Design review of an antibody Fv against a bacterial KTSC domain-containing protein

The target was a bacterial KTSC domain-containing protein: MKRRPVSSSSLASVGYDEPTSTLEIEFTSGSVYQYFDVPAEVYSDLMSASCLGRFFSRRVRGRYRYLPL

The starting Fv, with its heavy (HC) and light (LC) chains each numbered sequentially, was: VH: EVQLLESGGGVVQPGGSLRLSCAASGFTIYDYDMNWVRQAPGRGLEWVSAIIALSDITYYADSVKGRFTISRDNSKNTLYLQMNSLRAEDTAVYYCAKAGDEHGGRPGEHYLDYWGQGTLVTVSS VL: DIVMTQSPLSLPVTPGEPASISCRSSQSLQTKQGINFLDWYLQKPGQSPQLLIYLASKRYSGVPDRFSGSGSGTDFTLKISRVEAEDVGVYYCMQSRKFTYTFGQGTRLEIK

Every structure and effect on binding described here was computed, not measured.

The first candidate combined HC p.Arg106Tyr, p.Gly108Asp and p.His110Tyr with LC p.Arg97Pro, and was predicted to diminish binding relative to the starting Fv, the initial template. It removed positive charge from CDR-H3 and CDR-L3, but neither design could be placed reliably on the target, so no contact explained the result.

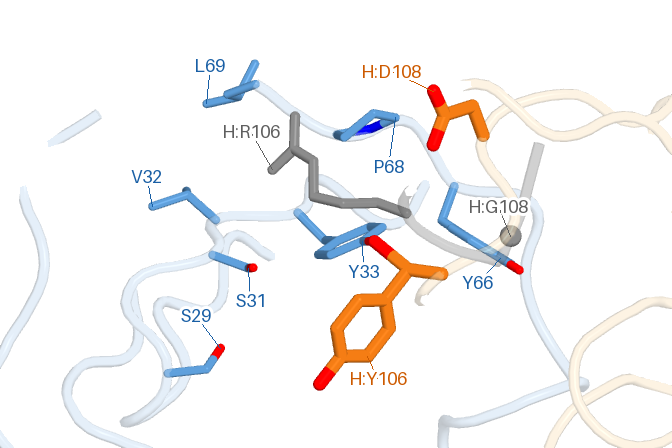
HC p.Arg106Tyr and p.Gly108Asp with target Tyr33, Tyr66 and Pro68, showing old side chains in gray, new ones in orange and target residues in blue. Dashes in these pictures mark polar contacts in a single prediction; a bond that most other predictions lack is treated as absent in the text.

HC p.Arg106Asn with LC p.Phe37Asp and p.Tyr101Asp was also predicted to diminish binding. Two aromatic rings became acids, and the binding mode remained uncertain.

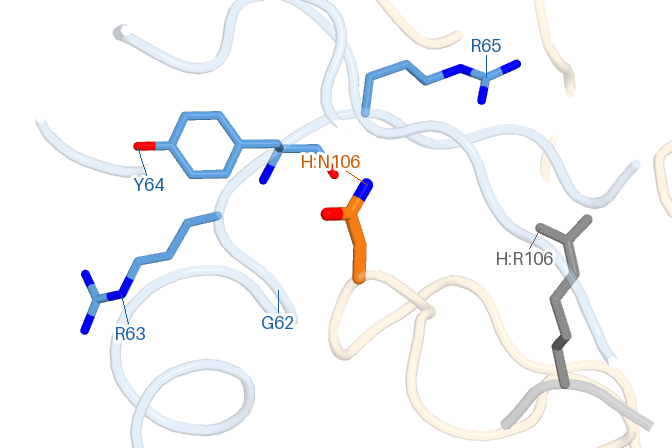
HC p.Arg106Asn with target Gly62 to Arg65, the two binders superposed.

LC p.Gln33Tyr, alone in CDR-L1, was predicted to diminish binding. Without a dependable pose, the cost of the bulkier side chain went unexplained.

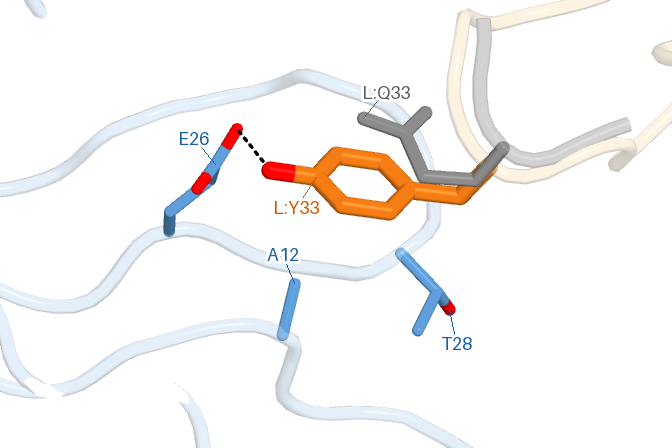
LC p.Gln33Tyr with target Ala12, Glu26 and Thr28, the two binders superposed.

HC p.Ile52Thr diminished predicted binding too. A smaller, polar residue in CDR-H2 left the Fv's placement unresolved.

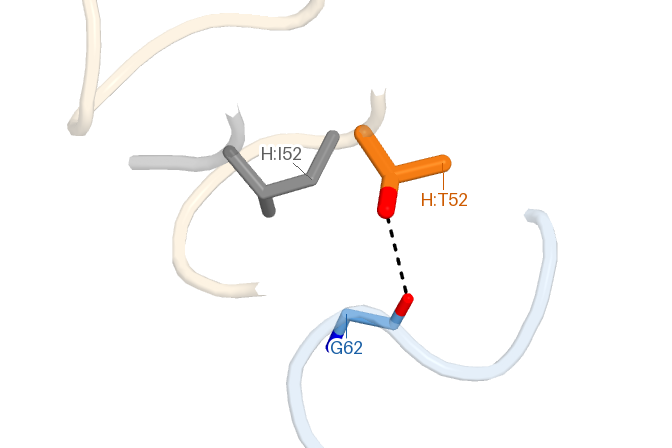
HC p.Ile52Thr with target Gly62.

HC p.Glu109Asp was predicted to boost binding, and this candidate became the template. A well-defined complex emerged, although the new CDR-H3 aspartate only grazed target Leu67 and Pro68. Such light contact did not explain the gain; the shorter acid may have favored a more suitable loop shape.

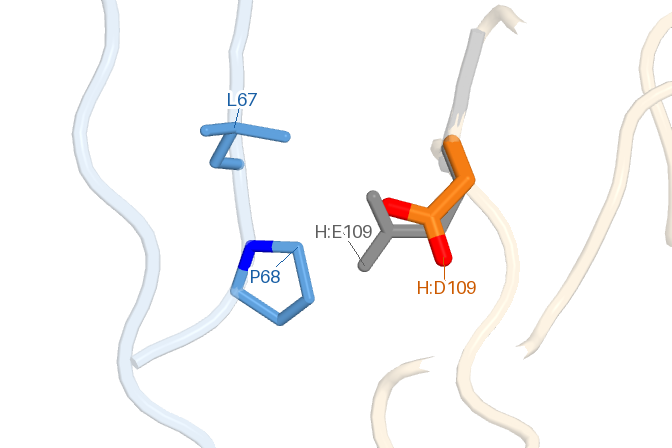
HC p.Glu109Asp with target Leu67 and Pro68.

The next candidate carried HC p.Leu54Gly, p.Ile57Trp and p.Gly108Phe with LC p.Gln33Arg, and was predicted to diminish binding. In the template, HC Leu54 and Ile57 in CDR-H2 lay against the target's Arg61 to Arg63 loop, while LC Gln33 hydrogen-bonded to target Thr20. The defined pose was lost, perhaps because such large shifts in side-chain size spoiled the fit.

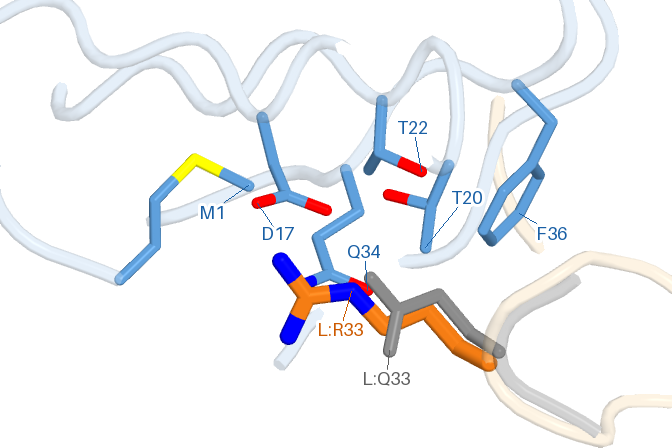
LC p.Gln33Arg with target Thr20 and Phe36, the two binders superposed.

HC p.Arg106Phe, p.Gly108Ile and p.Asp109Ile with LC p.Phe99Trp were together predicted to diminish binding. HC Arg106 had bonded to the backbone of target Leu69, and LC Phe99 had rested on target Arg65. Placement again became unreliable, possibly because CDR-H3 traded its polar groups for hydrophobic bulk.

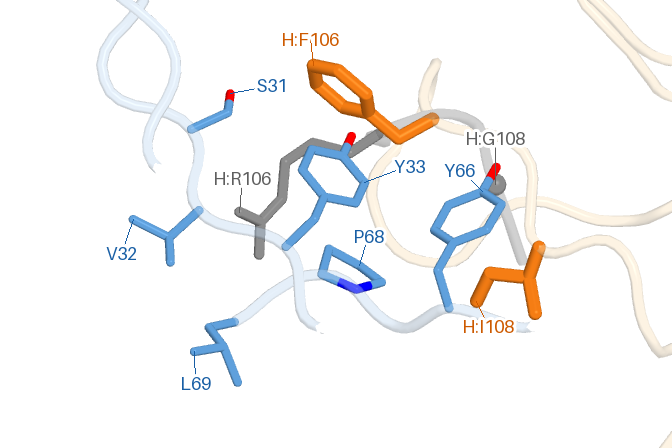
HC p.Arg106Phe and p.Gly108Ile with target Tyr66, Pro68 and Leu69.

HC p.Glu102Phe with LC p.Gln33Ala, p.Arg97Tyr and p.Phe99Tyr was predicted to boost binding greatly, and became the template. Where phenylalanine had met only target Arg65, LC Tyr99 lay along Gly62 to Arg65 and bonded to the Tyr64 backbone, presumably through its added hydroxyl. LC Tyr97 replaced a salt bridge to target Asp37 with a hydrogen bond. LC Ala33 gave up target Thr20 but kept Phe36, and HC Phe102 just reached target Pro68.

Elsewhere, LC Thr31 and Lys32 engaged target Asp37 and HC Asp109 settled against target Tyr66, while CDR-H2 lost packing on target Gly62. LC Tyr99 was a plausible contributor, but no change was isolated.

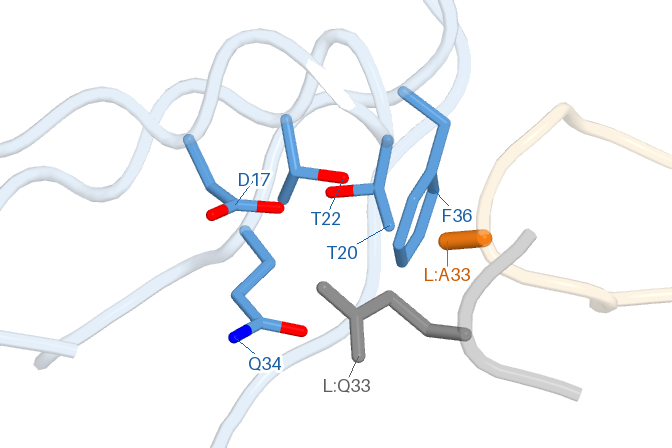
LC p.Gln33Ala with target Thr20 and Phe36.

HC p.Tyr59Asp with LC p.Lys32Thr and p.Tyr99Gln was predicted to diminish binding sharply. LC Gln99 held only Arg65 of the target loop, and HC Asp59 lost the tyrosine's bond to the target Gly62 backbone. New hydrogen bonds from LC Thr32 to target Asp37, and from HC His110 to target Arg65 and Tyr66, apparently could not replace the two tyrosines.

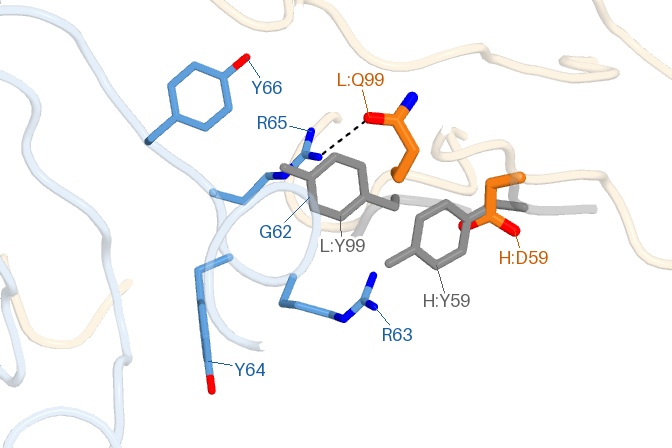
LC p.Tyr99Gln and HC p.Tyr59Asp with target Gly62 to Tyr66.

For HC p.Arg106Val with LC p.Tyr99Glu and p.Tyr101Trp, the prediction was greatly diminished binding. An acid might seem suited to target Arg63 and Arg65, yet LC Glu99 merely brushed them. LC Trp101 also lost the tyrosine's packing and hydrogen bond with target Arg65, while HC position 106 stayed peripheral. Shape seemed to matter more here than opposite charge.

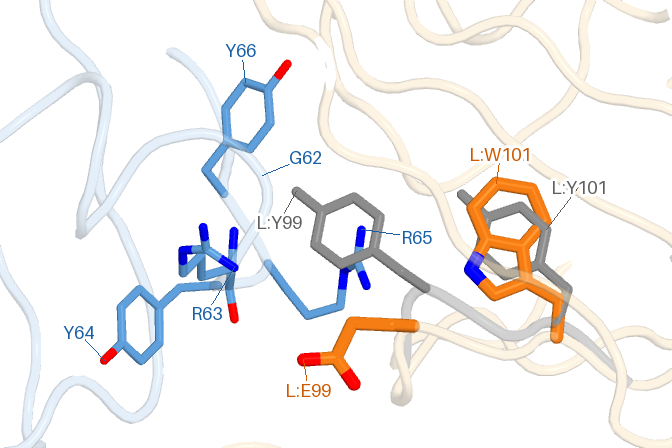
LC p.Tyr99Glu and p.Tyr101Trp with target Gly62 to Tyr66.

LC p.Leu55Asn, p.Tyr97Arg and p.Tyr99Asn were predicted to diminish binding steeply. LC Arg97 restored the salt bridge to target Asp37, but LC Asn99 offered only a hydrogen bond to target Arg65, and LC Asn55 in CDR-L2 scarcely reached target Leu67. The small amides probably covered too little of the surface that tyrosine and leucine had buried.

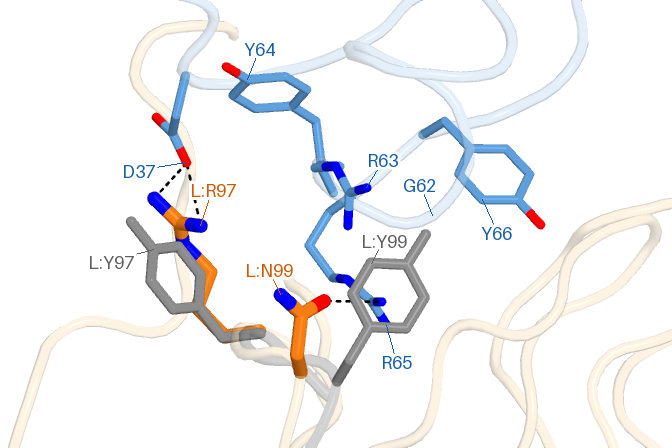
LC p.Tyr99Asn and p.Tyr97Arg with target Asp37 and Gly62 to Tyr66.

HC p.Asp33Asn and p.Ala99Pro with LC p.Lys98Arg were predicted to boost binding, and all entered the template. None of the old residues had held the target steadily. HC Asn33 and LC Arg98 now skimmed target Arg65, while HC Pro99 made no lasting contact. The benefit may have been indirect, perhaps through a stiffer CDR-H3: HC Phe102 gained packing on target Tyr66 and Leu67, and HC Ile52 returned to target Gly62.

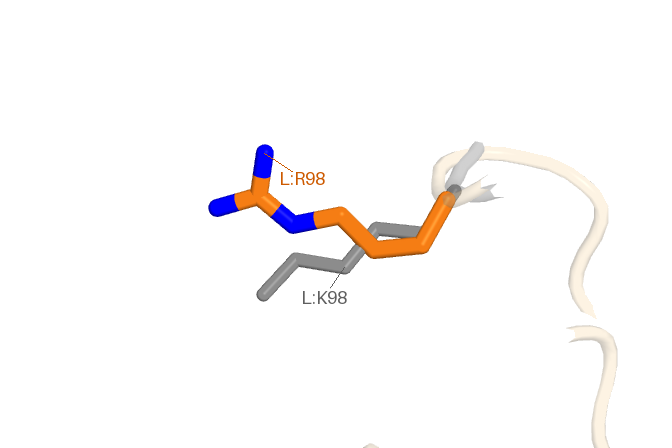
LC p.Lys98Arg, with no target residue near enough to draw.

HC p.Leu54Tyr with LC p.Phe37Leu and p.Tyr97Asp was predicted to diminish binding. HC Tyr54 still lay against target Arg61, but LC Leu37 lost target Phe36 while keeping Arg65. LC Asp97 put a negative charge beside target Asp37, probably turning a hydrogen bond into repulsion.

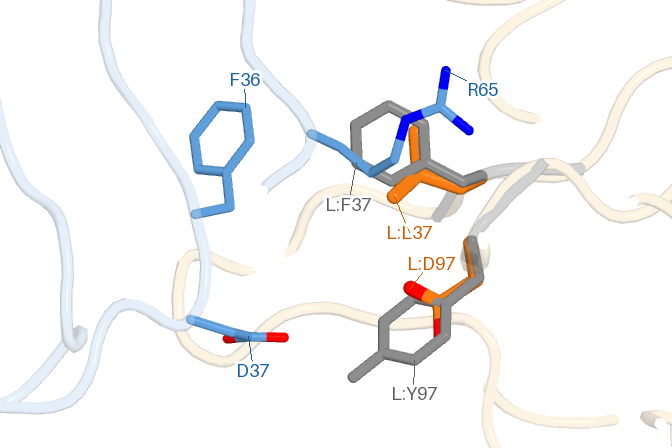
LC p.Phe37Leu and p.Tyr97Asp with target Phe36, Asp37 and Arg65.

The candidate with HC p.Tyr59Glu, p.Gly108Met and p.Asp109Val was predicted to diminish binding. In this template, HC Asp109 formed a salt bridge with target Arg65 and bonded to the Tyr66 backbone, neither of which a valine side chain could do. HC Glu59 lost the bond to target Gly62, and HC Phe102 slipped off target Tyr33 and Tyr66. New packing between HC Met108 and target Pro68 evidently did not compensate.

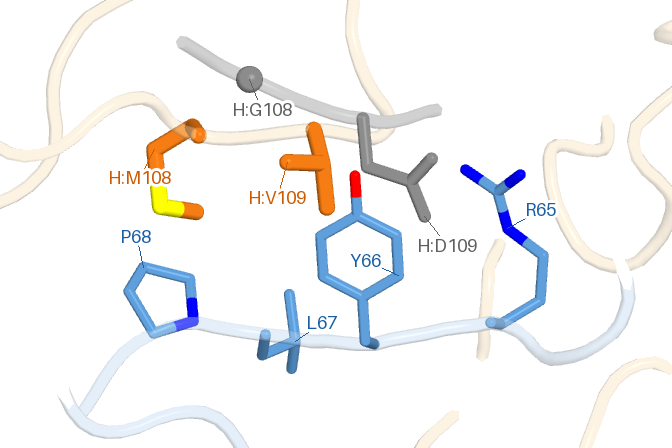
HC p.Asp109Val and p.Gly108Met with target Arg65 to Pro68.

HC p.Tyr59Asn and p.Asp109Gly with LC p.Phe37Tyr were predicted to diminish binding severely. LC Tyr37 kept the ring's packing and added a bond to the target Tyr66 backbone. However, HC Gly109 forfeited the salt bridge and nearly all contact, and HC Asn59 no longer held target Gly62, losses that likely outweighed the addition.

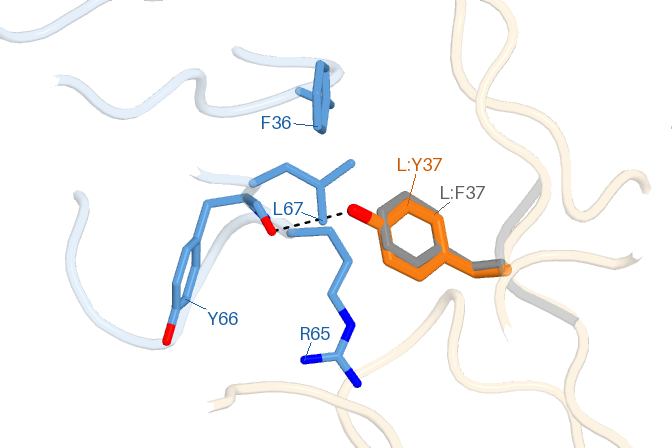
LC p.Phe37Tyr with target Phe36, Arg65 and Tyr66.

HC p.Arg106Thr and p.Asp109Glu with LC p.Tyr97Lys and p.Tyr99Leu were predicted to diminish binding greatly. HC Glu109 reproduced the aspartate's contacts, and LC Lys97 formed a salt bridge with target Asp37, suggesting that the trouble lay elsewhere. LC Leu99 retained only target Arg65, HC Thr106 lost target Pro68 and Leu69, and HC Phe102 left target Tyr33 and Tyr66.

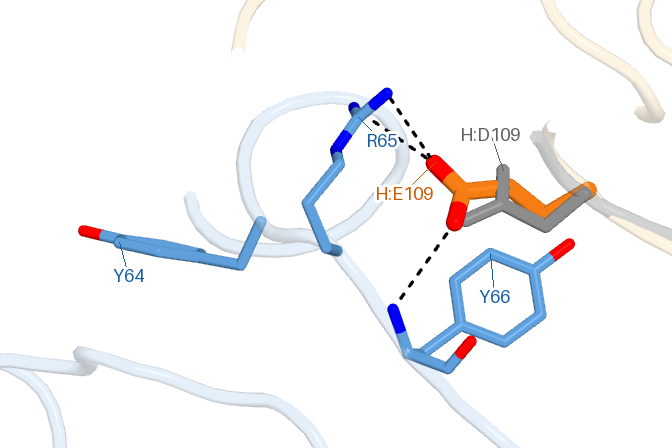
HC p.Asp109Glu with target Tyr64, Arg65 and Tyr66.

The best design overall was the twelfth candidate, predicted to bind far better than the starting Fv. It carried HC p.Asp33Asn, p.Ala99Pro, p.Glu102Phe and p.Glu109Asp with LC p.Gln33Ala, p.Arg97Tyr, p.Lys98Arg and p.Phe99Tyr: VH: EVQLLESGGGVVQPGGSLRLSCAASGFTIYDYNMNWVRQAPGRGLEWVSAIIALSDITYYADSVKGRFTISRDNSKNTLYLQMNSLRAEDTAVYYCAKPGDFHGGRPGDHYLDYWGQGTLVTVSS VL: DIVMTQSPLSLPVTPGEPASISCRSSQSLQTKAGINFLDWYLQKPGQSPQLLIYLASKRYSGVPDRFSGSGSGTDFTLKISRVEAEDVGVYYCMQSYRYTYTFGQGTRLEIK

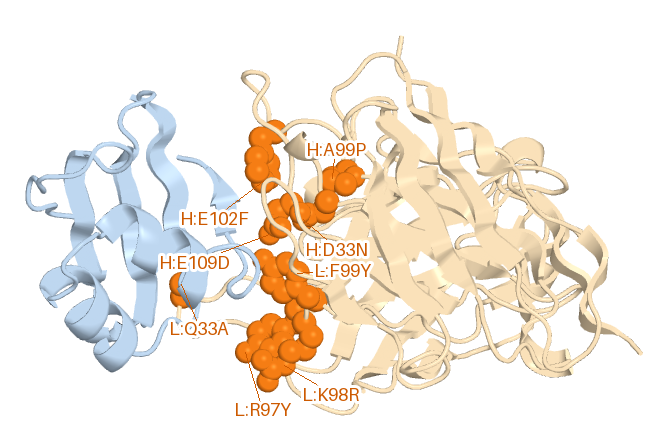
The final complex, with the target pale blue, the binder pale orange and side chains that differ from the start as orange spheres.

The predictions favored a binder that surrounded target Arg65 and hydrogen-bonded to the nearby backbone. Tyrosines at LC 99 and HC 59 reached the backbone of target Tyr64 and Gly62, respectively, while LC Phe37 and Tyr101 lay against Arg65 itself. An acid at HC 109 supplied the countercharge, and aspartate there was the only gain traced to a single change. Around this core, the favored design set HC Phe102 and Arg106 against target Tyr33 and Pro68, hydrophobic LC Ile35 and Leu55 against target Leu67, and a hydrogen-bond donor, LC Tyr97, beside target Asp37.

The predictions argued most against replacing LC Tyr99, since every candidate that did so fared far worse. They also disfavored losing HC Tyr59, removing the acid at HC 109 and placing an acid beside target Asp37. Each of these cautions was inferred from combined changes, in which extra hydrogen bonds or salt bridges elsewhere repeatedly failed to make up for a loosened hold on target Gly62 to Tyr66.